Scientist: What surface does this minibinder cover on its target, 4-amino-4-deoxychorismate lyase from Cytophagales?

The target sequence is: MSQLIETIRVQKGEFYHLSYHEQRMQRVWKGLFNISPPWSLQEVLSKTSVPLNGLYKCRLTYDTKVKDVAFEPYEPRRVGSLKMIYNDTISYDHKFKDRTVLNELFSQRGDKDDVLIIKNKLVTDTSYANILFRKGSEWFTPSSCLLQGTTRQRLIDEKKIKVEEISVDMITSFESFRIINSMLLDEAPEITVGHIIN

The starting binder is: QELTFKEIAELLKEVKKRFKKLYKKVKDKKQKEQIKKVIERLEEILEQIKKGSYDDPKELSMRYELVLELLKLFEKENN

This is the structural model for those sequences.
Amino acid sequence: MSQLIETIRVQKGEFYHLSYHEQRMQRVWKGLFNISPPWSLQEVLSKTSVPLNGLYKCRLTYDTKVKDVAFEPYEPRRVGSLKMIYNDTISYDHKFKDRTVLNELFSQRGDKDDVLIIKNKLVTDTSYANILFRKGSEWFTPSSCLLQGTTRQRLIDEKKIKVEEISVDMITSFESFRIINSMLLDEAPEITVGHIIN
Amino acid sequence: QELTFKEIAELLKEVKKRFKKLYKKVKDKKQKEQIKKVIERLEEILEQIKKGSYDDPKELSMRYELVLELLKLFEKENN
């Protein structure tokens, strides 16, 4: 069943960065159908019973309609190490509910916390996050990402990160990395690149 | 279970044919313009398949399922 997902941070009853989630849903519909969805994210969410306390993941499942809105208590996974995995045929340019291809790559992580996917010698994403790399006081993100994450786009718009083509050979020229997504925002720990293992 | 690029292209052509039939029947100006845009996207996808621009037929199979659901929605609204 081909359905799409938005994952939205909810903390103390507040949805985070809804405009970026709306923009991504509009981009997805434009890419798939060349039209805009007939519903708005804010209208759909206004009809939900939002958990008022704590940190939650709001998972919105949709295709031509919003099919489900679910809230799950969220506890961040610790990611301190990445296994490089090469895959030149992967395609994941929309956030599908079916994560089979990403889960298969994740299963190849061995004793590391996640994978770093390398496609055609270019750095892309982890199994569930975009990645940033630091050199000096500047942060860079791969132009070859698999998924255009909402936090990635927000940080670009805020001029906090720069988009670069990052080949696998360039990883050691950076000092550290940080993973980003809609739940972690830009708050995940900074980890030295020596924890990205070939 | 897994479809080839050729099989998906044939399925997309059938969806396009049904959208074109619907385009002729729909009276609402806004819906008519939306259907036209969907047809244009389908033509683009079919051309890209012909050029070999896609790496994985599974992604195209997912696109087919989604556009078929959209077709069913428009058909229901106009019957």
């Amino acid at each position: 069943m081909s359905q799409l997902i938005e994952t939205i941070r909810v903390q103390k009853g507040e949805f985070y960065h809804l405009s970026y989630h709306e923009q991504r849903m509009q981009r997805v519909w434009k890419g798939l159908f060349n039209i805009s969805p007939p519903w708005s994210l804010q209208e759909v969410l206004s009809k939900t019973s939002v958990p008022l306390n704590g940190l939650y993941k709001c998972r919105l499942t949709y295709d031509t309609k919003v099919k489900d809105v679910a809230f799950e208590p969220y506890e961040p996974r610790r990611v301190g190490s990445l296994k490089m995995i090469y895959n030149d045929t992967i395609s994941y340019d929309h956030k599908f509910k079916d994560r089979t291809v990403l889960n298969e790559l994740f299963s190849q992580r061995g004793d590391k916390d996640d994978v770093l996917i390398i496609k055609n010698k270019l750095v892309t994403d982890t199994s569930y996050a975009n990645i940033l790399f630091r050199k000096g006081s500047e942060w860079f993100t791969p132009s070859s990402c698999l998924l255009q994450g909402t936090t990635r786009q927000r940080l670009i718009d805020e001029k906090k990160i720069k988009v670069e083509e990052i080949s696998v050979d360039m990883i050691t020229s950076f000092e550290s990395f940080r993973i980003i997504n809609s739940m972690l925002l830009d708050e995940a720990p900074e980890i030295t690149v020596g924890h990205i293992i070939n | 279970q897994e479809l080839t690029f050729k099989e998906i292209a044939e399925l997309l052509k059938e969806v396009k044919k049904r959208f074109k039939k619907l385009y002729k029947k729909v009276k609402d100006k806004k819906q008519k313009e939306q259907i036209k845009k969907v047809i244009e996207r389908l033509e683009e996808i079919l051309e890209q398949i012909k050029k070999g621009s896609y790496d994985d037929p599974k992604e195209l199979s997912m696109r087919y399922e989604l556009v078929l659901e959209l077709l069913k929605l428009f058909e229901k609204e106009n019957n």

Colleague: The binder's second and third helices cover a hydrophobic patch formed by target Trp29, Leu32, Phe33 and Ile35, bordered by polar and charged loops. All structures and binding effects here are computed, with no experimental check.

Scientist: Binder Glu69, on the third helix, rests against target Thr64. What does valine in place of Glu69 do?

Colleague: It is predicted to impair binding severely. The model finds no reliable placement for the binder; perhaps a hydrophobic, beta-branched residue suits this helical site poorly.

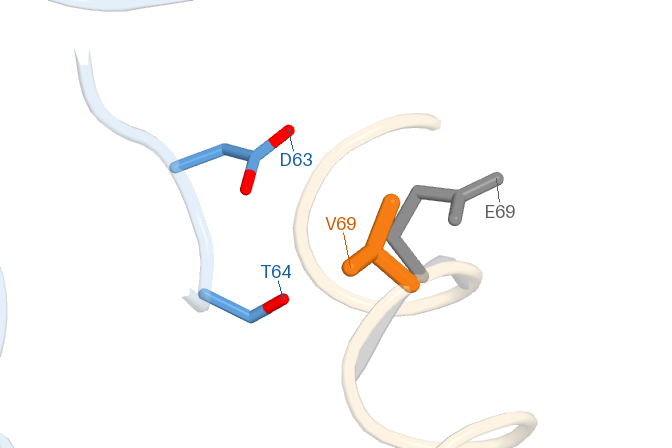
Valine (orange) in place of Glu69 (gray), overlaid on the earlier pose, with target Asp63 and Thr64 (blue). Dashes in these pictures mark polar contacts in a single prediction; the text follows the consensus of the predictions, so the two can differ.

Scientist: What about tryptophan in place of Val38, serine in place of Leu70 and tyrosine in place of Leu73? Val38 contacts target Phe33 and Ile35, Leu70 meets target Trp29, Phe33 and Thr64, and Leu73 grazes target Thr64 and Lys65.

Colleague: That design is far less likely to bind, by the model, and its docking is uncertain. Crowding or lost hydrophobic packing could be responsible, but the mutations cannot be separated.

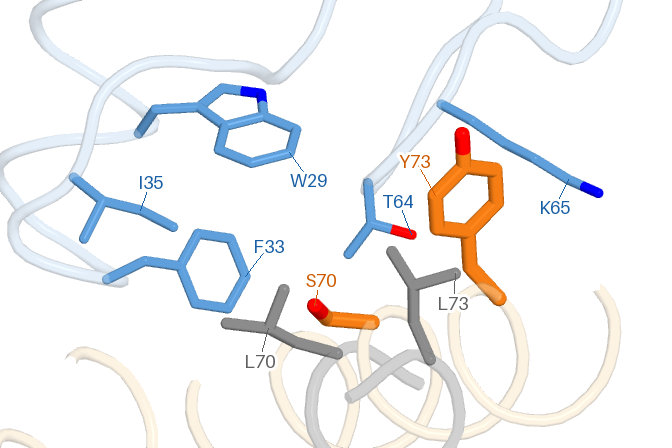
Serine in place of Leu70 and tyrosine in place of Leu73, with target Trp29, Phe33, Thr64 and Lys65.

Scientist: And aspartate in place of Glu59, a third-helix residue near the like charge of target Asp93?

Colleague: The predicted effect is about neutral, so the starting binder remains the working design. Asp59 only brushes target Ser91 and is still negative, which may be why little changes.

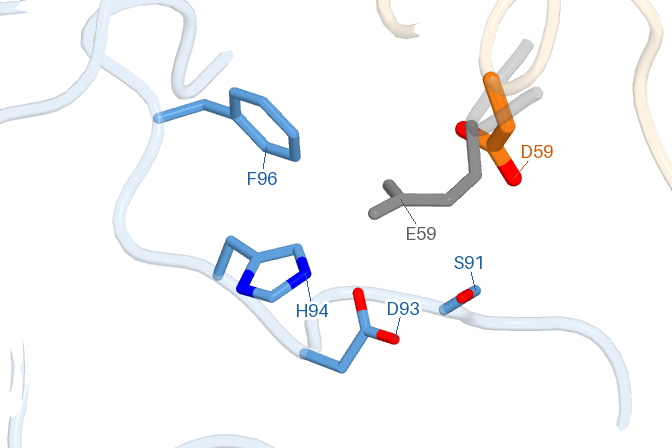
Aspartate in place of Glu59, with target Ser91 and Asp93.

Scientist: Take arginine in place of Asp56, glutamine in place of Met62 and histidine in place of Leu70. Loop residue Asp56 skims target Thr89, Met62 lies against target Ser2, Phe96 and Asp98, and Leu70 covers the hydrophobic patch.

Colleague: The predicted effect is strongly negative. No dependable complex emerges, plausibly because two hydrophobic packing residues become polar together.

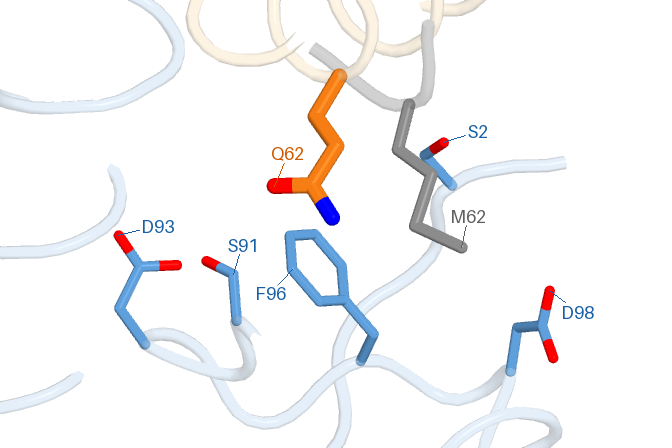
Glutamine in place of Met62, with target Ser2, Phe96 and Asp98.

Scientist: Back beside target Asp93, how does serine in place of Glu59 fare?

Colleague: It is predicted to improve binding, and this becomes the working design. Ser59 lightly touches target Ser91, Asp93 and Phe96. Binder Arg63 trades its hydrogen bond to the target's Gly31 backbone for a salt bridge with Asp93. Removing the negative charge, which aspartate retains, probably eases repulsion and favors that pairing.

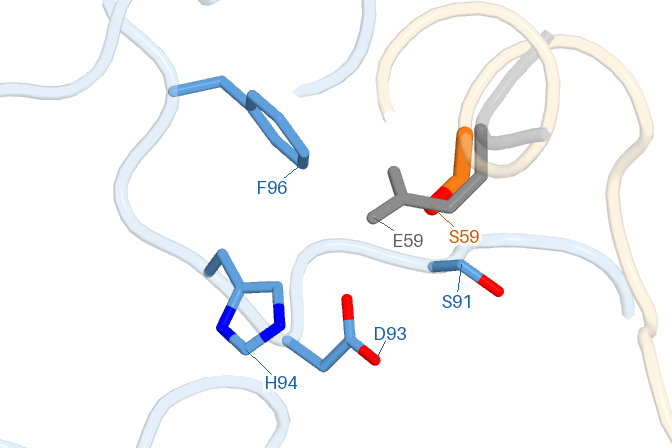
Serine in place of Glu59, with target Ser91, Asp93 and Phe96.

Scientist: Besides that bridge, binder Arg63 leans on target Leu32 and hydrogen-bonds to target His94. What happens with alanine in place of Arg63?

Colleague: By the model, binding becomes much less likely, with no trustworthy pose. A methyl group presumably supplies neither the reach nor the charge this site favors.

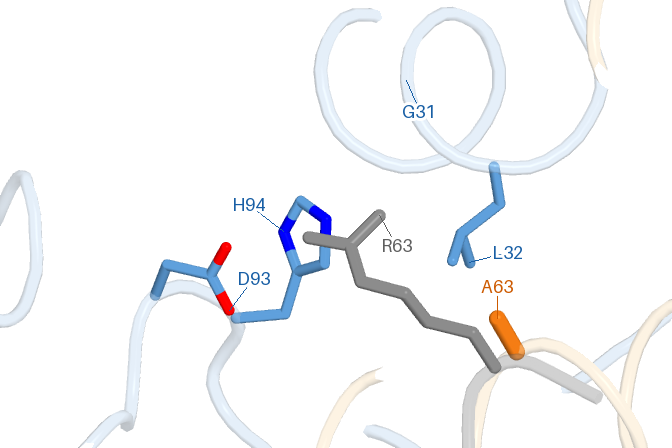
Alanine in place of Arg63, overlaid on the earlier pose, with target Leu32, Asp93 and His94.

Scientist: And lysine in place of Arg41? This second-helix arginine hydrogen-bonds to the target backbone at Lys30 and Gly31 and lies along target Phe33 and Asn34.

Colleague: The predicted effect is negative. Lys41 keeps the packing but loses the hydrogen bonds, although binder Arg63 regains its bond to target Gly31. Arginine's broad guanidinium group seems better suited to those backbone carbonyls.

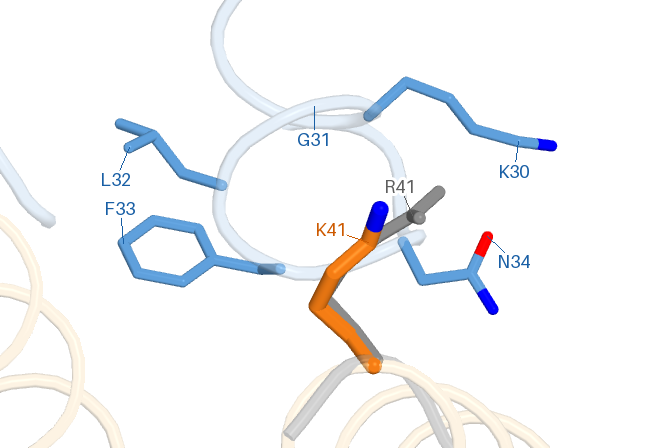
Lysine in place of Arg41, with target Lys30, Gly31, Phe33 and Asn34.

Scientist: Consider lysine in place of Gln34 and leucine in place of Asp55. Gln34 touches target Ile35, while Asp55, in a loop, contacts target Thr89 and forms a salt bridge with target Lys119.

Colleague: Together they are predicted to impair binding greatly. Lys34 still touches Ile35, but Leu55 makes no lasting contact. The lost bridge is a likely contributor, though neither mutation appears alone.

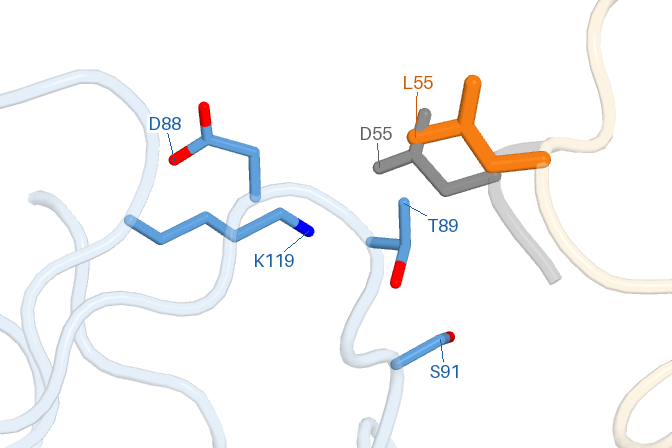
Leucine in place of Asp55, with target Thr89 and Lys119.

Scientist: How about phenylalanine in place of Gln34, next to target Ile35, with threonine in place of Ile45, which hardly reaches target Leu32?

Colleague: This design is much less likely to bind, by the model, and has no settled pose. Those modest original contacts do not explain so large a loss.

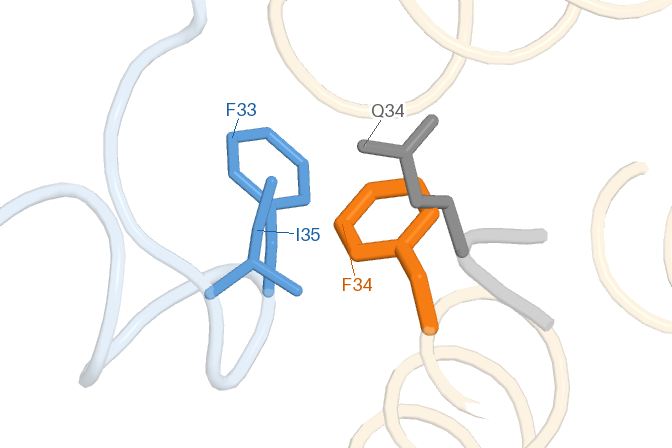
Phenylalanine in place of Gln34, with target Phe33 and Ile35.

Scientist: In the working design, Glu69 rests on target Met1. What does serine in place of Glu69 do?

Colleague: Predicted binding is essentially unchanged, so glutamate stays. Ser69 just grazes target Met1 and Thr64. The acid appears dispensable, suggesting that valine's trouble lies in its own shape or hydrophobicity.

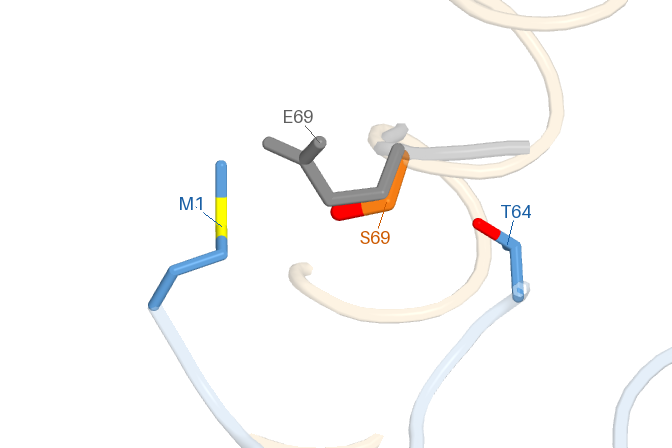
Serine in place of Glu69, with target Met1 and Thr64.

Scientist: What of glutamine in place of Met62 and phenylalanine in place of Glu69? Met62 meets target Ser2, Phe96 and Asp98, and Glu69 meets target Met1.

Colleague: The predicted effect is sharply negative, leaving the binder's position uncertain. Both designs containing Gln62 fare badly, but so do both with a hydrophobic residue at 69, so either mutation could be responsible.

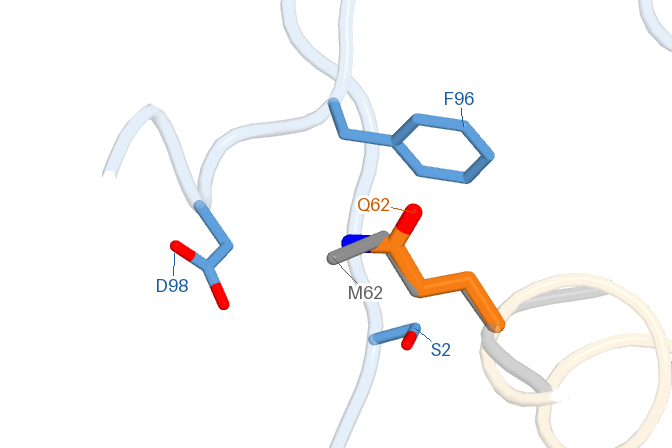
Glutamine in place of Met62, overlaid on the earlier pose, with target Ser2, Phe96 and Asp98.

Scientist: Now take arginine in place of Lys58 and aspartate in place of Leu73, toward opposite ends of the third helix. Lys58 brushes target Asp98 and Thr100, and Leu73 skims target Thr64 and Lys65.

Colleague: The pair is predicted to improve binding and joins the working design. Arg58 lies against target Val101 and forms a salt bridge with target Glu104. Asp73 hydrogen-bonds to target Thr64 and pairs with target Lys65. Complementary charges replace glancing contacts, so either or both may help.

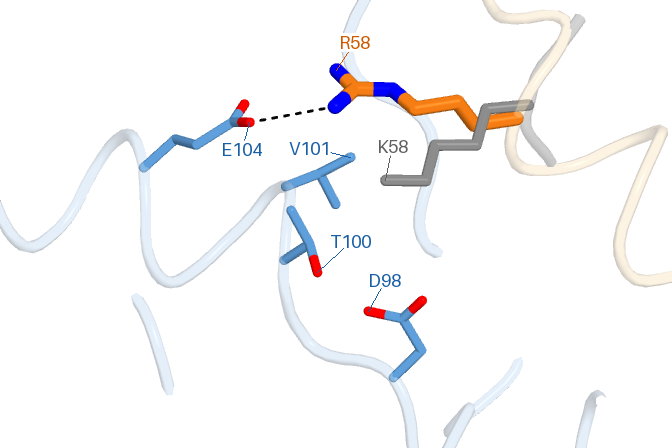
Arginine in place of Lys58, with target Asp98, Thr100, Val101 and Glu104.

Scientist: And arginine in place of Lys17, lysine in place of Arg63 and isoleucine in place of Val67? Lys17, on the first helix, has no stable target contact, Arg63 engages target Leu32, Asp93 and His94, and Val67 touches target Phe33.

Colleague: The predicted effect is positive, and all three carry forward. Arg17 stays off the interface. Lys63 keeps the Leu32 packing and Asp93 bridge without the His94 bond, Ile67 meets Phe33, and binder Ser59 settles against target Ser91. Isoleucine might cover the ring more fully, but its contribution is not isolated.

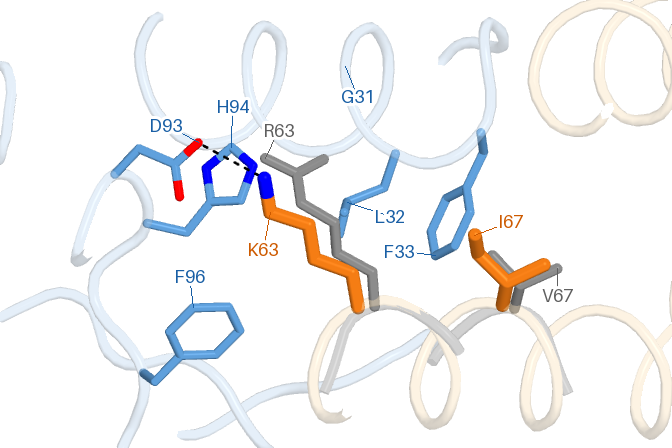
Lysine in place of Arg63 and isoleucine in place of Val67, with target Leu32, Phe33, Asp93 and His94.

Scientist: What about glutamate in place of Lys37 and glutamine in place of Phe74? Both original residues contact target Ile35, and Lys37 also meets target Asn34, making a backbone hydrogen bond.

Colleague: The design is less likely to bind, by the model. Glu37 keeps those contacts and adds a hydrogen bond to target Asn34, while Gln74 loses touch with the target. Losing the aromatic packing probably outweighs the new bond.

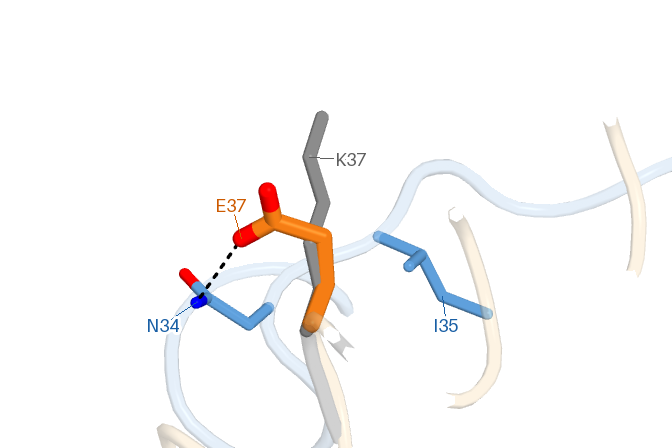
Glutamate in place of Lys37, with target Asn34 and Ile35.

Scientist: Consider tyrosine in place of Gln34, threonine in place of Glu40 and asparagine in place of Asp73. Gln34 touches target Ile35, Glu40 grazes target Asn34, and Asp73 engages target Thr64 and Lys65.

Colleague: They are predicted to impair binding badly, and no convincing arrangement emerges. Neutral asparagine cannot keep the salt bridge, which may matter. Every design replacing Gln34 also fares poorly, though always alongside other mutations.

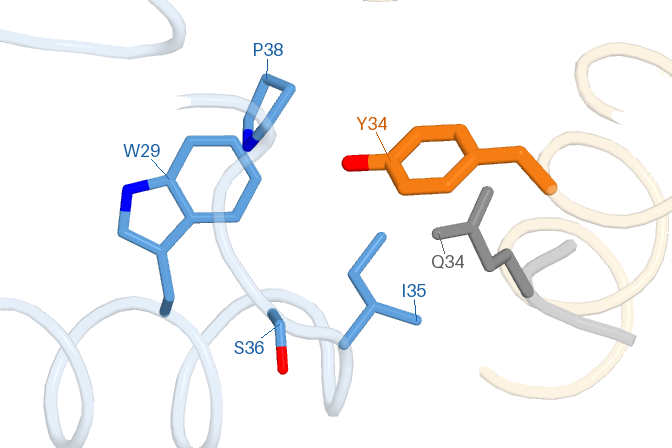
Tyrosine in place of Gln34, with target Trp29, Ile35, Ser36 and Pro38.

Scientist: Which design comes out best overall?

Colleague: The working design with Arg17, Arg58, Ser59, Lys63, Ile67 and Asp73. By the model, it is far more likely to bind than the starting binder, and its interface is confidently predicted.

Its sequence is: QELTFKEIAELLKEVKRRFKKLYKKVKDKKQKEQIKKVIERLEEILEQIKKGSYDDPRSLSMKYELILELLKDFEKENN

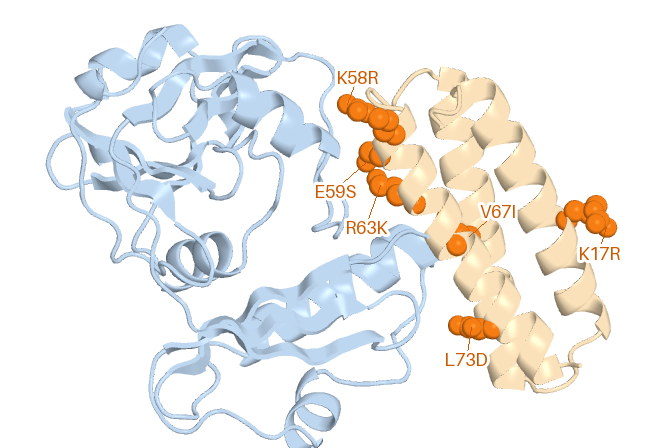
The final complex, with the target pale blue, the binder pale orange and side chains that differ from the start as orange spheres.

Scientist: So what does this target want from a binder?

Colleague: The predictions favor hydrophobic binder residues at 38, 66, 67, 70 and 74 over the patch around target Phe33 and Ile35, plus methionine at 62 against target Phe96, though that evidence comes from contacts and combined mutations. Around this core, they favor arginine at 41 for the target backbone, long positive side chains at 58 and 63 facing target Glu104 and Asp93, and aspartates at 55 and 73 facing target Lys119 and Lys65. A small, neutral residue suits 59. They argue against an acid beside target Asp93, truncating 63, hydrophobic residues at 69 and polar replacements in the core.